A binder for this site on RusA, a crossover junction endodeoxyribonuclease from Alcaligenaceae, had to pair with a surface of mixed charge and mixed shape. On one side lay a target helix bearing the acids E32, D40 and E43, the basic R35, and nonpolar residues such as A39 and L42. Beside it ran a loop in which K23 and R27 flanked L24. With opposite charges so close together, a side chain attracted to one residue could be repelled by its neighbour.

The target sequence was: MTVIELPFPPSVNSYWRSPNSGKLAGRTLISEKGRVYRADVLEVAARYRVPMIRGRVAVTIDAFMPDRRRRDLDNMLKALLDGLVHARVIEDDSLIDKLSIERCGMAPKGFVRVFINPIRNQEAS

The starting design, a minibinder of 69 residues, was: GRAALIFRFFLRDLREDFRNLSQFYREHLKEARRNASRRERREARREFVRELRRNMRLNFRVYRRKLRQ

The binder met the site with two helices. The first reached target H86, R35 and the loop, while the second crossed from the loop to the target helix. All structures and binding effects described here were computed, and however plausible, they remain predictions. Each candidate was made from, and compared with, the best design so far, called the reference. Mutations always refer to the binder.

Next to the starting reference, the R12Q candidate was predicted to bind about equally well. In the first helix, R12 had hydrogen-bonded to the backbone of target H86 and packed against target R88, despite their shared positive charge. Glutamine only grazed target L42 and H86, while binder E16 gained a salt bridge to target R38. Relief of repulsion and the new bridge may have offset the lost contacts. The reference was kept.

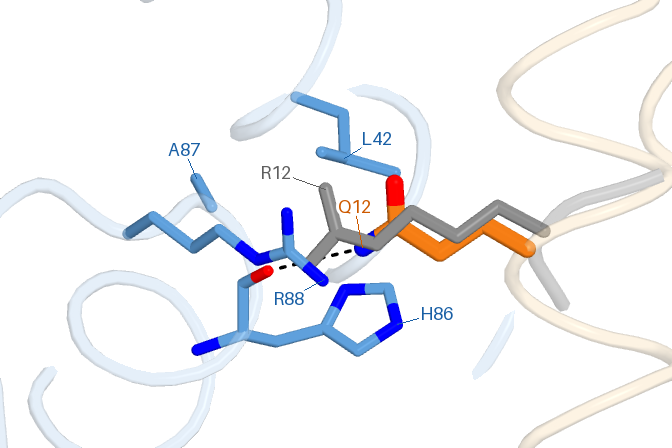
R12Q beside target L42, H86 and R88, with the old side chain gray, the new one orange and target residues blue. Dashes in these pictures mark polar contacts in a single prediction; only those that persist from model to model count as bonds in the text.

Introducing R12Q and K66N together greatly decreased the predicted affinity. K66, in the second helix, had formed salt bridges with target D40 and E43 and rested against A39. No reliable bound structure emerged for this candidate. Since R12Q alone had been tolerated, the likely cause was replacing lysine with a short, neutral amide, though the mutations might have acted jointly.

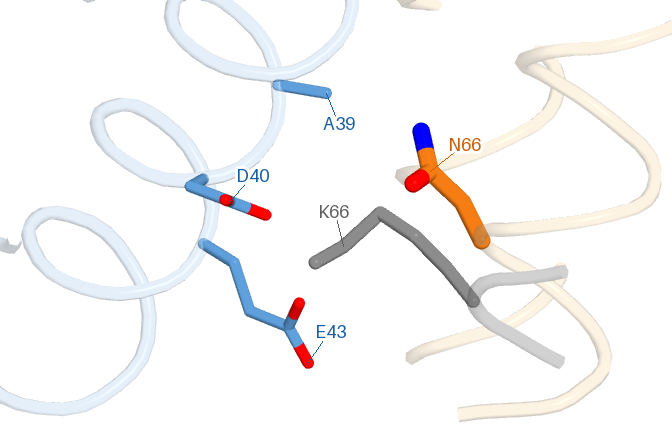
K66N with target A39, D40 and E43.

With E51D and N59W, the complex was expected to form far less readily. Both positions lay in the second helix, where E51 had paired with target R17 and touched target L24, and N59 had hydrogen-bonded to target R35. Aspartate shortened the acid's reach and tryptophan added much bulk, but the model could not place the binder with confidence, and the two effects could not be separated.

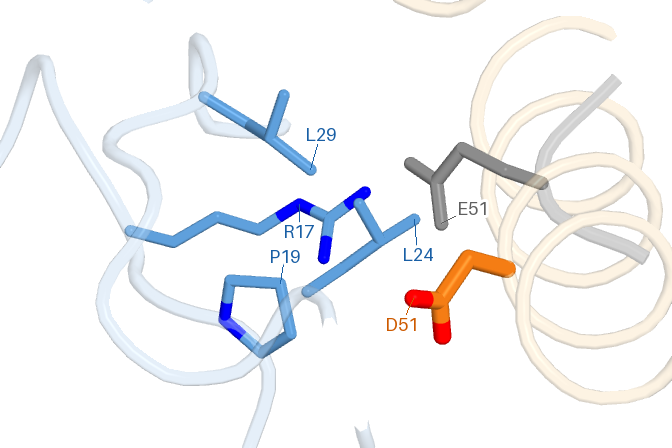
E51D with target R17, P19, L24 and L29.

The candidate carrying R2K and E47D bound worse than the reference in the prediction. R2 had formed a salt bridge with target E43. E47, in the second helix, had lain against target G22, K23 and L24, hydrogen-bonding to the backbone of the latter two. Neither replacement held a steady contact, and binder H28 and E51 also lost their packing on the loop. Both mutations preserved charge, which suggested that reach and geometry mattered at one position or both.

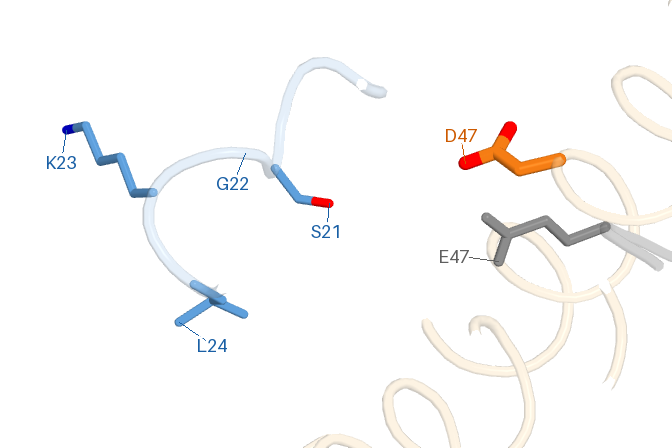
E47D beside the target loop from S21 to L24.

Introducing L58E greatly increased the predicted affinity. Leucine at this position in the second helix had packed against target E32 and R35. Glutamate retained that packing, as its methylene groups allowed, and added a salt bridge to R35. It also brought a negative charge near E32, but the attraction apparently outweighed the repulsion, perhaps helped by binder R61, which already paired with E32. This candidate became the reference.

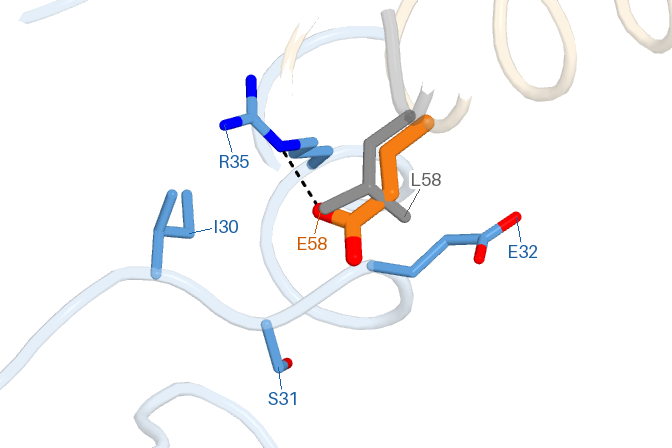
L58E with target I30, S31, E32 and R35.

After N20Q and H28Y, both in the first helix, the complex was predicted to form more readily. N20 had made no steady contact, whereas glutamine brushed target T28 and L29. Tyrosine packed on target K23, as histidine had. Nearby, binder L21 gained contact with target L24, binder F24 with target L29, and binder E27 formed a salt bridge with target R27, although binder Y25 left target L24. A better overall fit to the loop seemed likely, but neither mutation could be credited alone. Both joined L58E in the new reference.

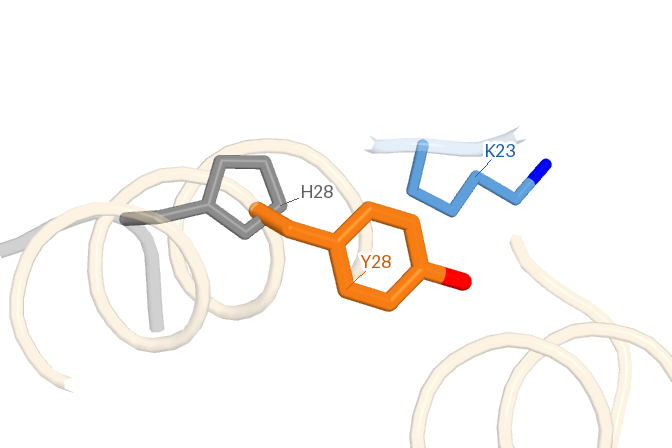
H28Y with target K23.

Compared with this reference, the candidate with F9Y and N55S was modelled as binding about equally well. Tyrosine in the first helix packed on target L42, just as phenylalanine had. In the second helix, serine gave up the hydrogen bond from N55 to target R35 and scarcely reached it, while binder N59 gained packing there. The N55 bond thus appeared dispensable in this setting. Neither mutation was carried forward.

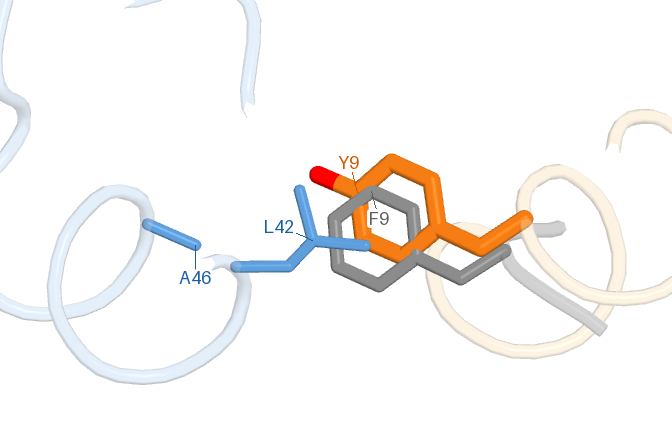
F9Y with target L42 and A46.

The mutation N59Y lowered the computed affinity. Tyrosine still hydrogen-bonded to target R35 and now packed against it too, while binder L21 lost contact with target L24. These contacts did not readily explain the decline. A large ring may have been awkward among the binder side chains surrounding R35, which would also fit the earlier candidate containing N59W.

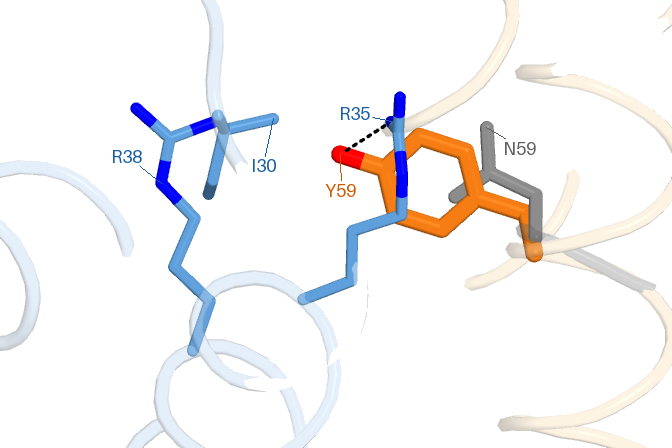
N59Y with target I30, R35 and R38.

With F24Y, the complex was expected to form about as readily as before. Binder F24, in the first helix, had packed on target L24, R27 and L29. Tyrosine kept this packing and added a hydrogen bond to the backbone of target T28, though binder L21 again left target L24. A hydroxyl must shed water to make such a bond, which may explain the absence of a net gain. The reference was unchanged.

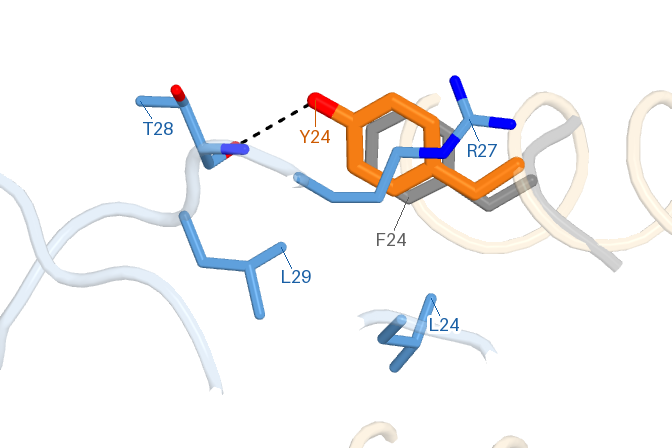
F24Y with target L24, R27, T28 and L29.

The E58L candidate was predicted to bind far worse than the reference. Restoring leucine preserved the packing on target E32 and R35 but removed the salt bridge to R35. This reversal supported the inference that the carboxylate was what mattered at position 58, even with another acid close by.

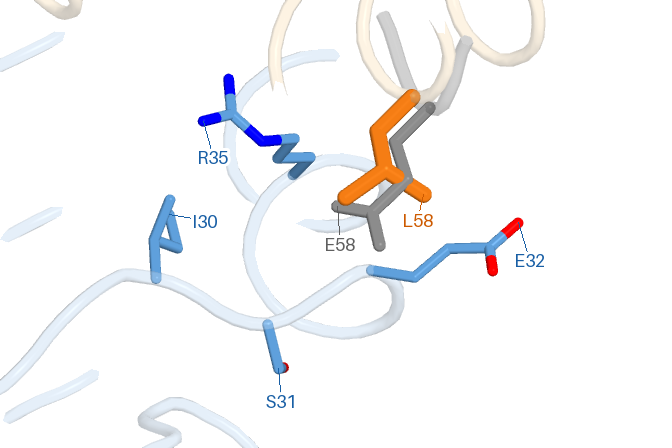
E58L with target I30, S31, E32 and R35.

Introducing F9Y and F24Y together decreased the modelled affinity. Y9 stayed on target L42, and Y24 bonded to the backbone of target T28, but binder positions 21 and 24 both lost contact with target L24. Binder N59 also lost its hydrogen bond to target R35, while binder N55 gained one to target R17. F24Y had been neutral alone, so suspicion fell on F9Y or on the combination.

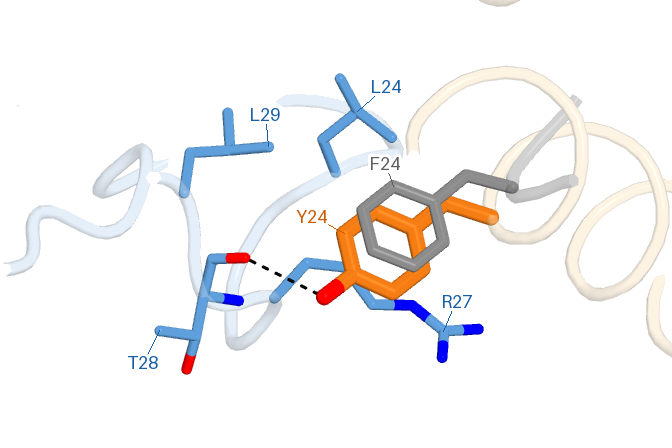
F24Y with target L24, R27, T28 and L29.

With L21R and N59D, complex formation was predicted to be far less favorable. In the first helix, arginine packed on target L29 where leucine had touched target L24, and binder F24 and E51 also lost target L24. Aspartate turned the N59 hydrogen bond to target R35 into a salt bridge. Possibly it crowded negative charge beside binder E58, or arginine disturbed the fit to a loop that was already basic. Either way, an added salt bridge did not guarantee an improvement.

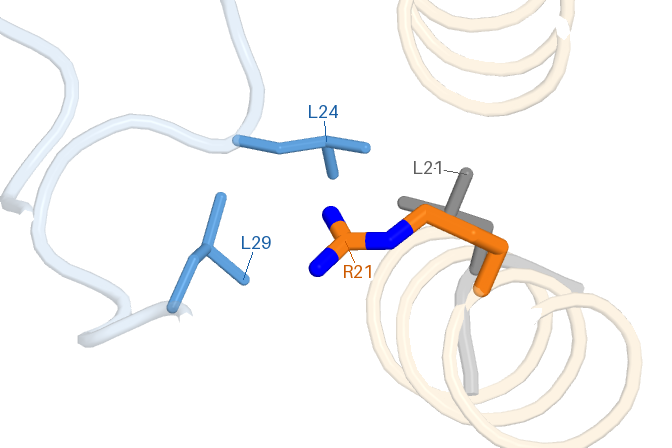
L21R with target L24 and L29.

Next to the reference, the candidate with F9Y alone bound worse in the prediction. The ring still packed on target L42, and the only contact lost was between binder L21 and target L24, which had also disappeared in neutral candidates. The contacts therefore gave no clear explanation. A hydroxyl might suit this nonpolar patch poorly, but any such cost had been masked when N55S accompanied it.

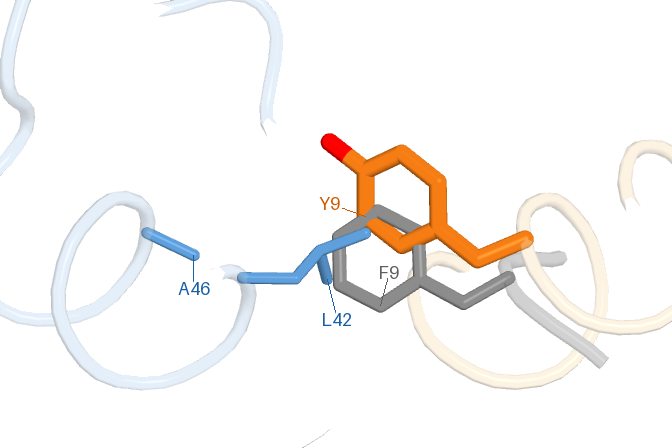
F9Y with target L42 and A46.

Introducing E47H reduced the predicted affinity. Histidine touched only target S21, giving up glutamate's packing along target G22 to L24 and its hydrogen bonds to the loop backbone. Binder L21 and F24 lost target L24, and binder N59 lost its bond to target R35. As with the candidate containing E47D, the result suggested that a carboxylate of the proper reach held the loop against the binder.

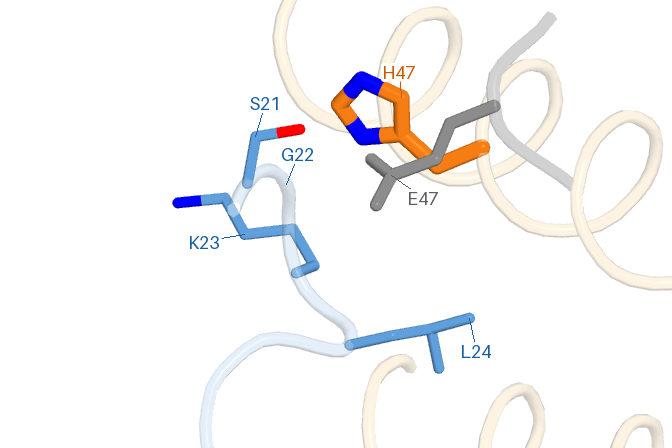
E47H beside target S21, G22, K23 and L24.

A binder with R12S and E47W was expected to form its complex far less readily. Serine made no steady contact where arginine had reached target H86 and R88. Tryptophan packed on target P19, S21 and L24 but lacked glutamate's backbone hydrogen bonds, and a new salt bridge from binder E40 to target K23 did not rescue the candidate. The loss fitted the other results at position 47, although R12S might have contributed.

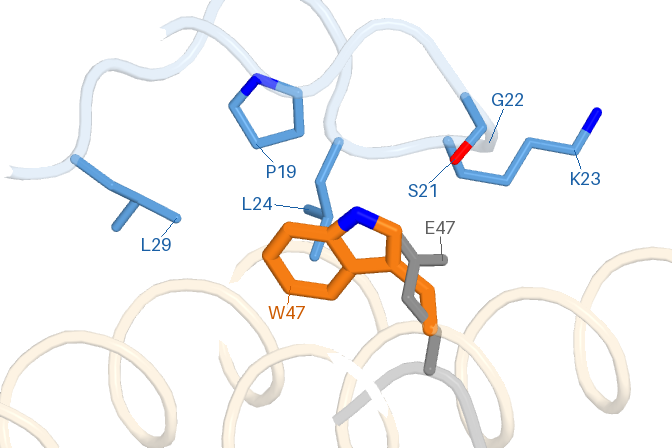
E47W with target P19, S21, K23 and L24.

The candidate with F24D and E58W was computed to bind far worse than the reference. The first mutation put a small acid where a ring had covered target L24, R27 and L29, and the second removed the carboxylate that paired with target R35. No dependable bound arrangement was found. Losing E58 had already proved costly in the model, so the separate effect of F24D remained unknown.

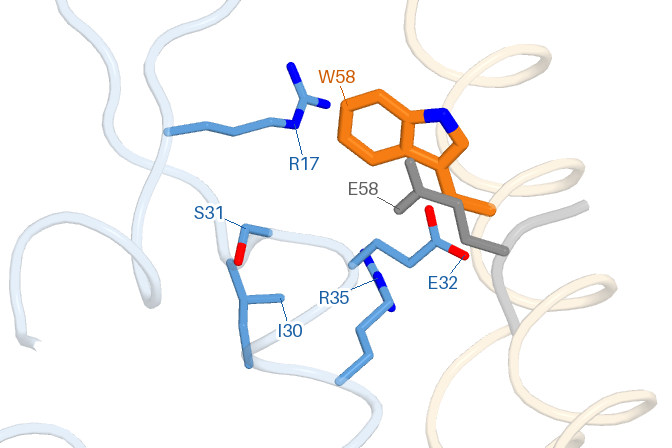
E58W with target R17, E32 and R35.

Introducing E16K left the predicted affinity essentially unchanged. Glutamate, in the first helix, had only brushed target H86. Lysine packed against that residue but placed a positive charge near target R38, and these effects may have cancelled. The mutation was not retained.

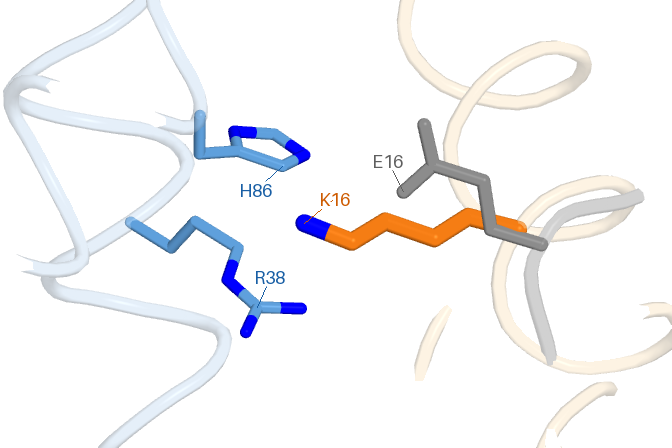
E16K with target R38 and H86.

With E40Q, the complex was predicted to form about as readily as that of the reference. Both glutamate and glutamine at this second-helix position made only glancing contact with target K23, so the charge probably contributed little. Binder L21 lost target L24 without evident cost, and the reference stood.

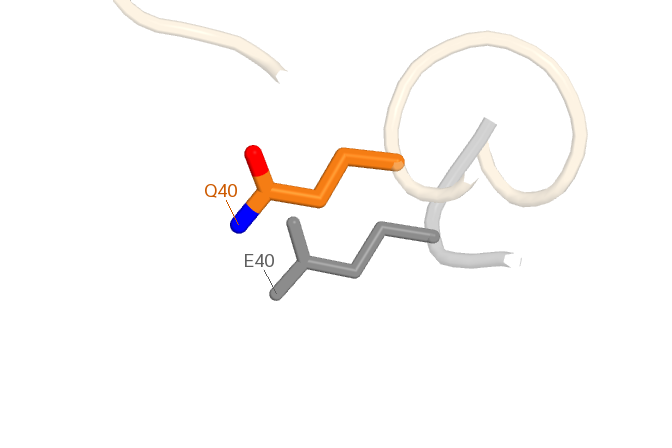
E40Q, with no target residue close enough to be drawn.

The candidate with N55G and K66R was modelled as binding about as well as the reference. Glycine, like serine earlier, gave up the hydrogen bond to target R35, and binder N59 again gained packing there. Arginine preserved lysine's salt bridges to target D40 and E43 and added packing on E43. Set beside the candidate containing K66N, this suggested that position 66 called for a long, positive side chain. Neither mutation was adopted.

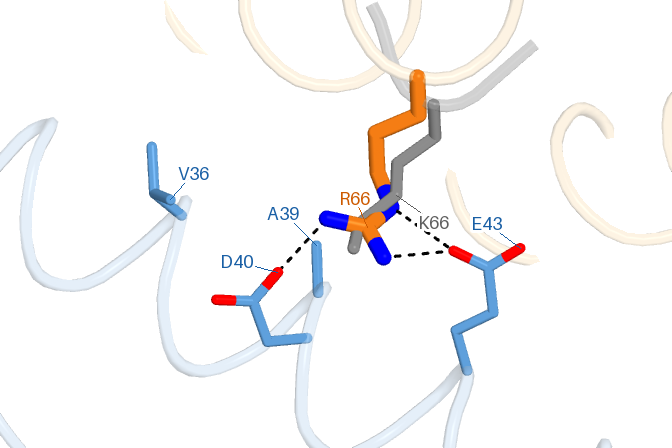
K66R with target V36, A39, D40 and E43.

The best design overall thus carried N20Q, H28Y and L58E. It was predicted to bind far better than the starting design, with a confidently modelled interface.

Its sequence was: GRAALIFRFFLRDLREDFRQLSQFYREYLKEARRNASRRERREARREFVRELRRNMRENFRVYRRKLRQ

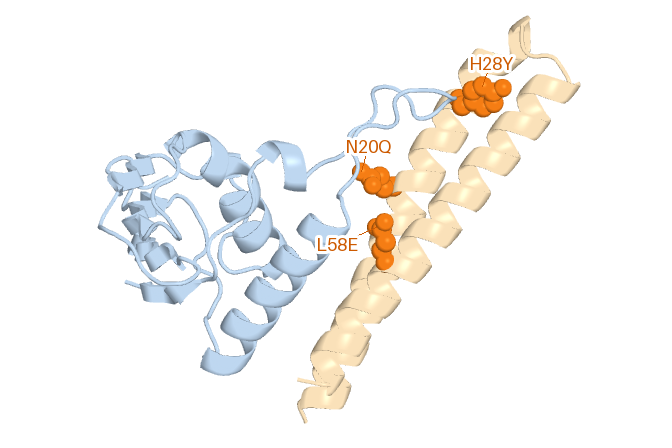
The final complex, with the target pale blue, the binder pale orange and the side chains that differ from the start shown as orange spheres.

The predictions favored, most clearly, a glutamate at binder position 58 to pair with target R35, which binder D17, N55 and N59 also engaged. They favored another glutamate at position 47 to hydrogen-bond to the backbone of target K23 and L24, and lysine or arginine at 66 facing target D40 and E43. Along the loop, they favored binder Q20 and Y28 as a pair, with phenylalanine or tyrosine at 24. Phenylalanine was preferred at binder position 9, against target L42, and asparagine at 59. The salt bridges from binder R2, E51 and R61 to target E43, R17 and E32, respectively, persisted but were never tested alone.

Binder positions 12, 16, 40 and 55 tolerated some substitutions without predicted gain. The changes to avoid were removing the acid at 58, replacing glutamate at 47 with a shorter acid or a ring, and putting a large aromatic residue at 59. Removing the positive charge at 66 and combining L21R with N59D also looked unfavorable. Across this site, the models rewarded a charged or polar group of suitable reach more reliably than added bulk or an extra contact.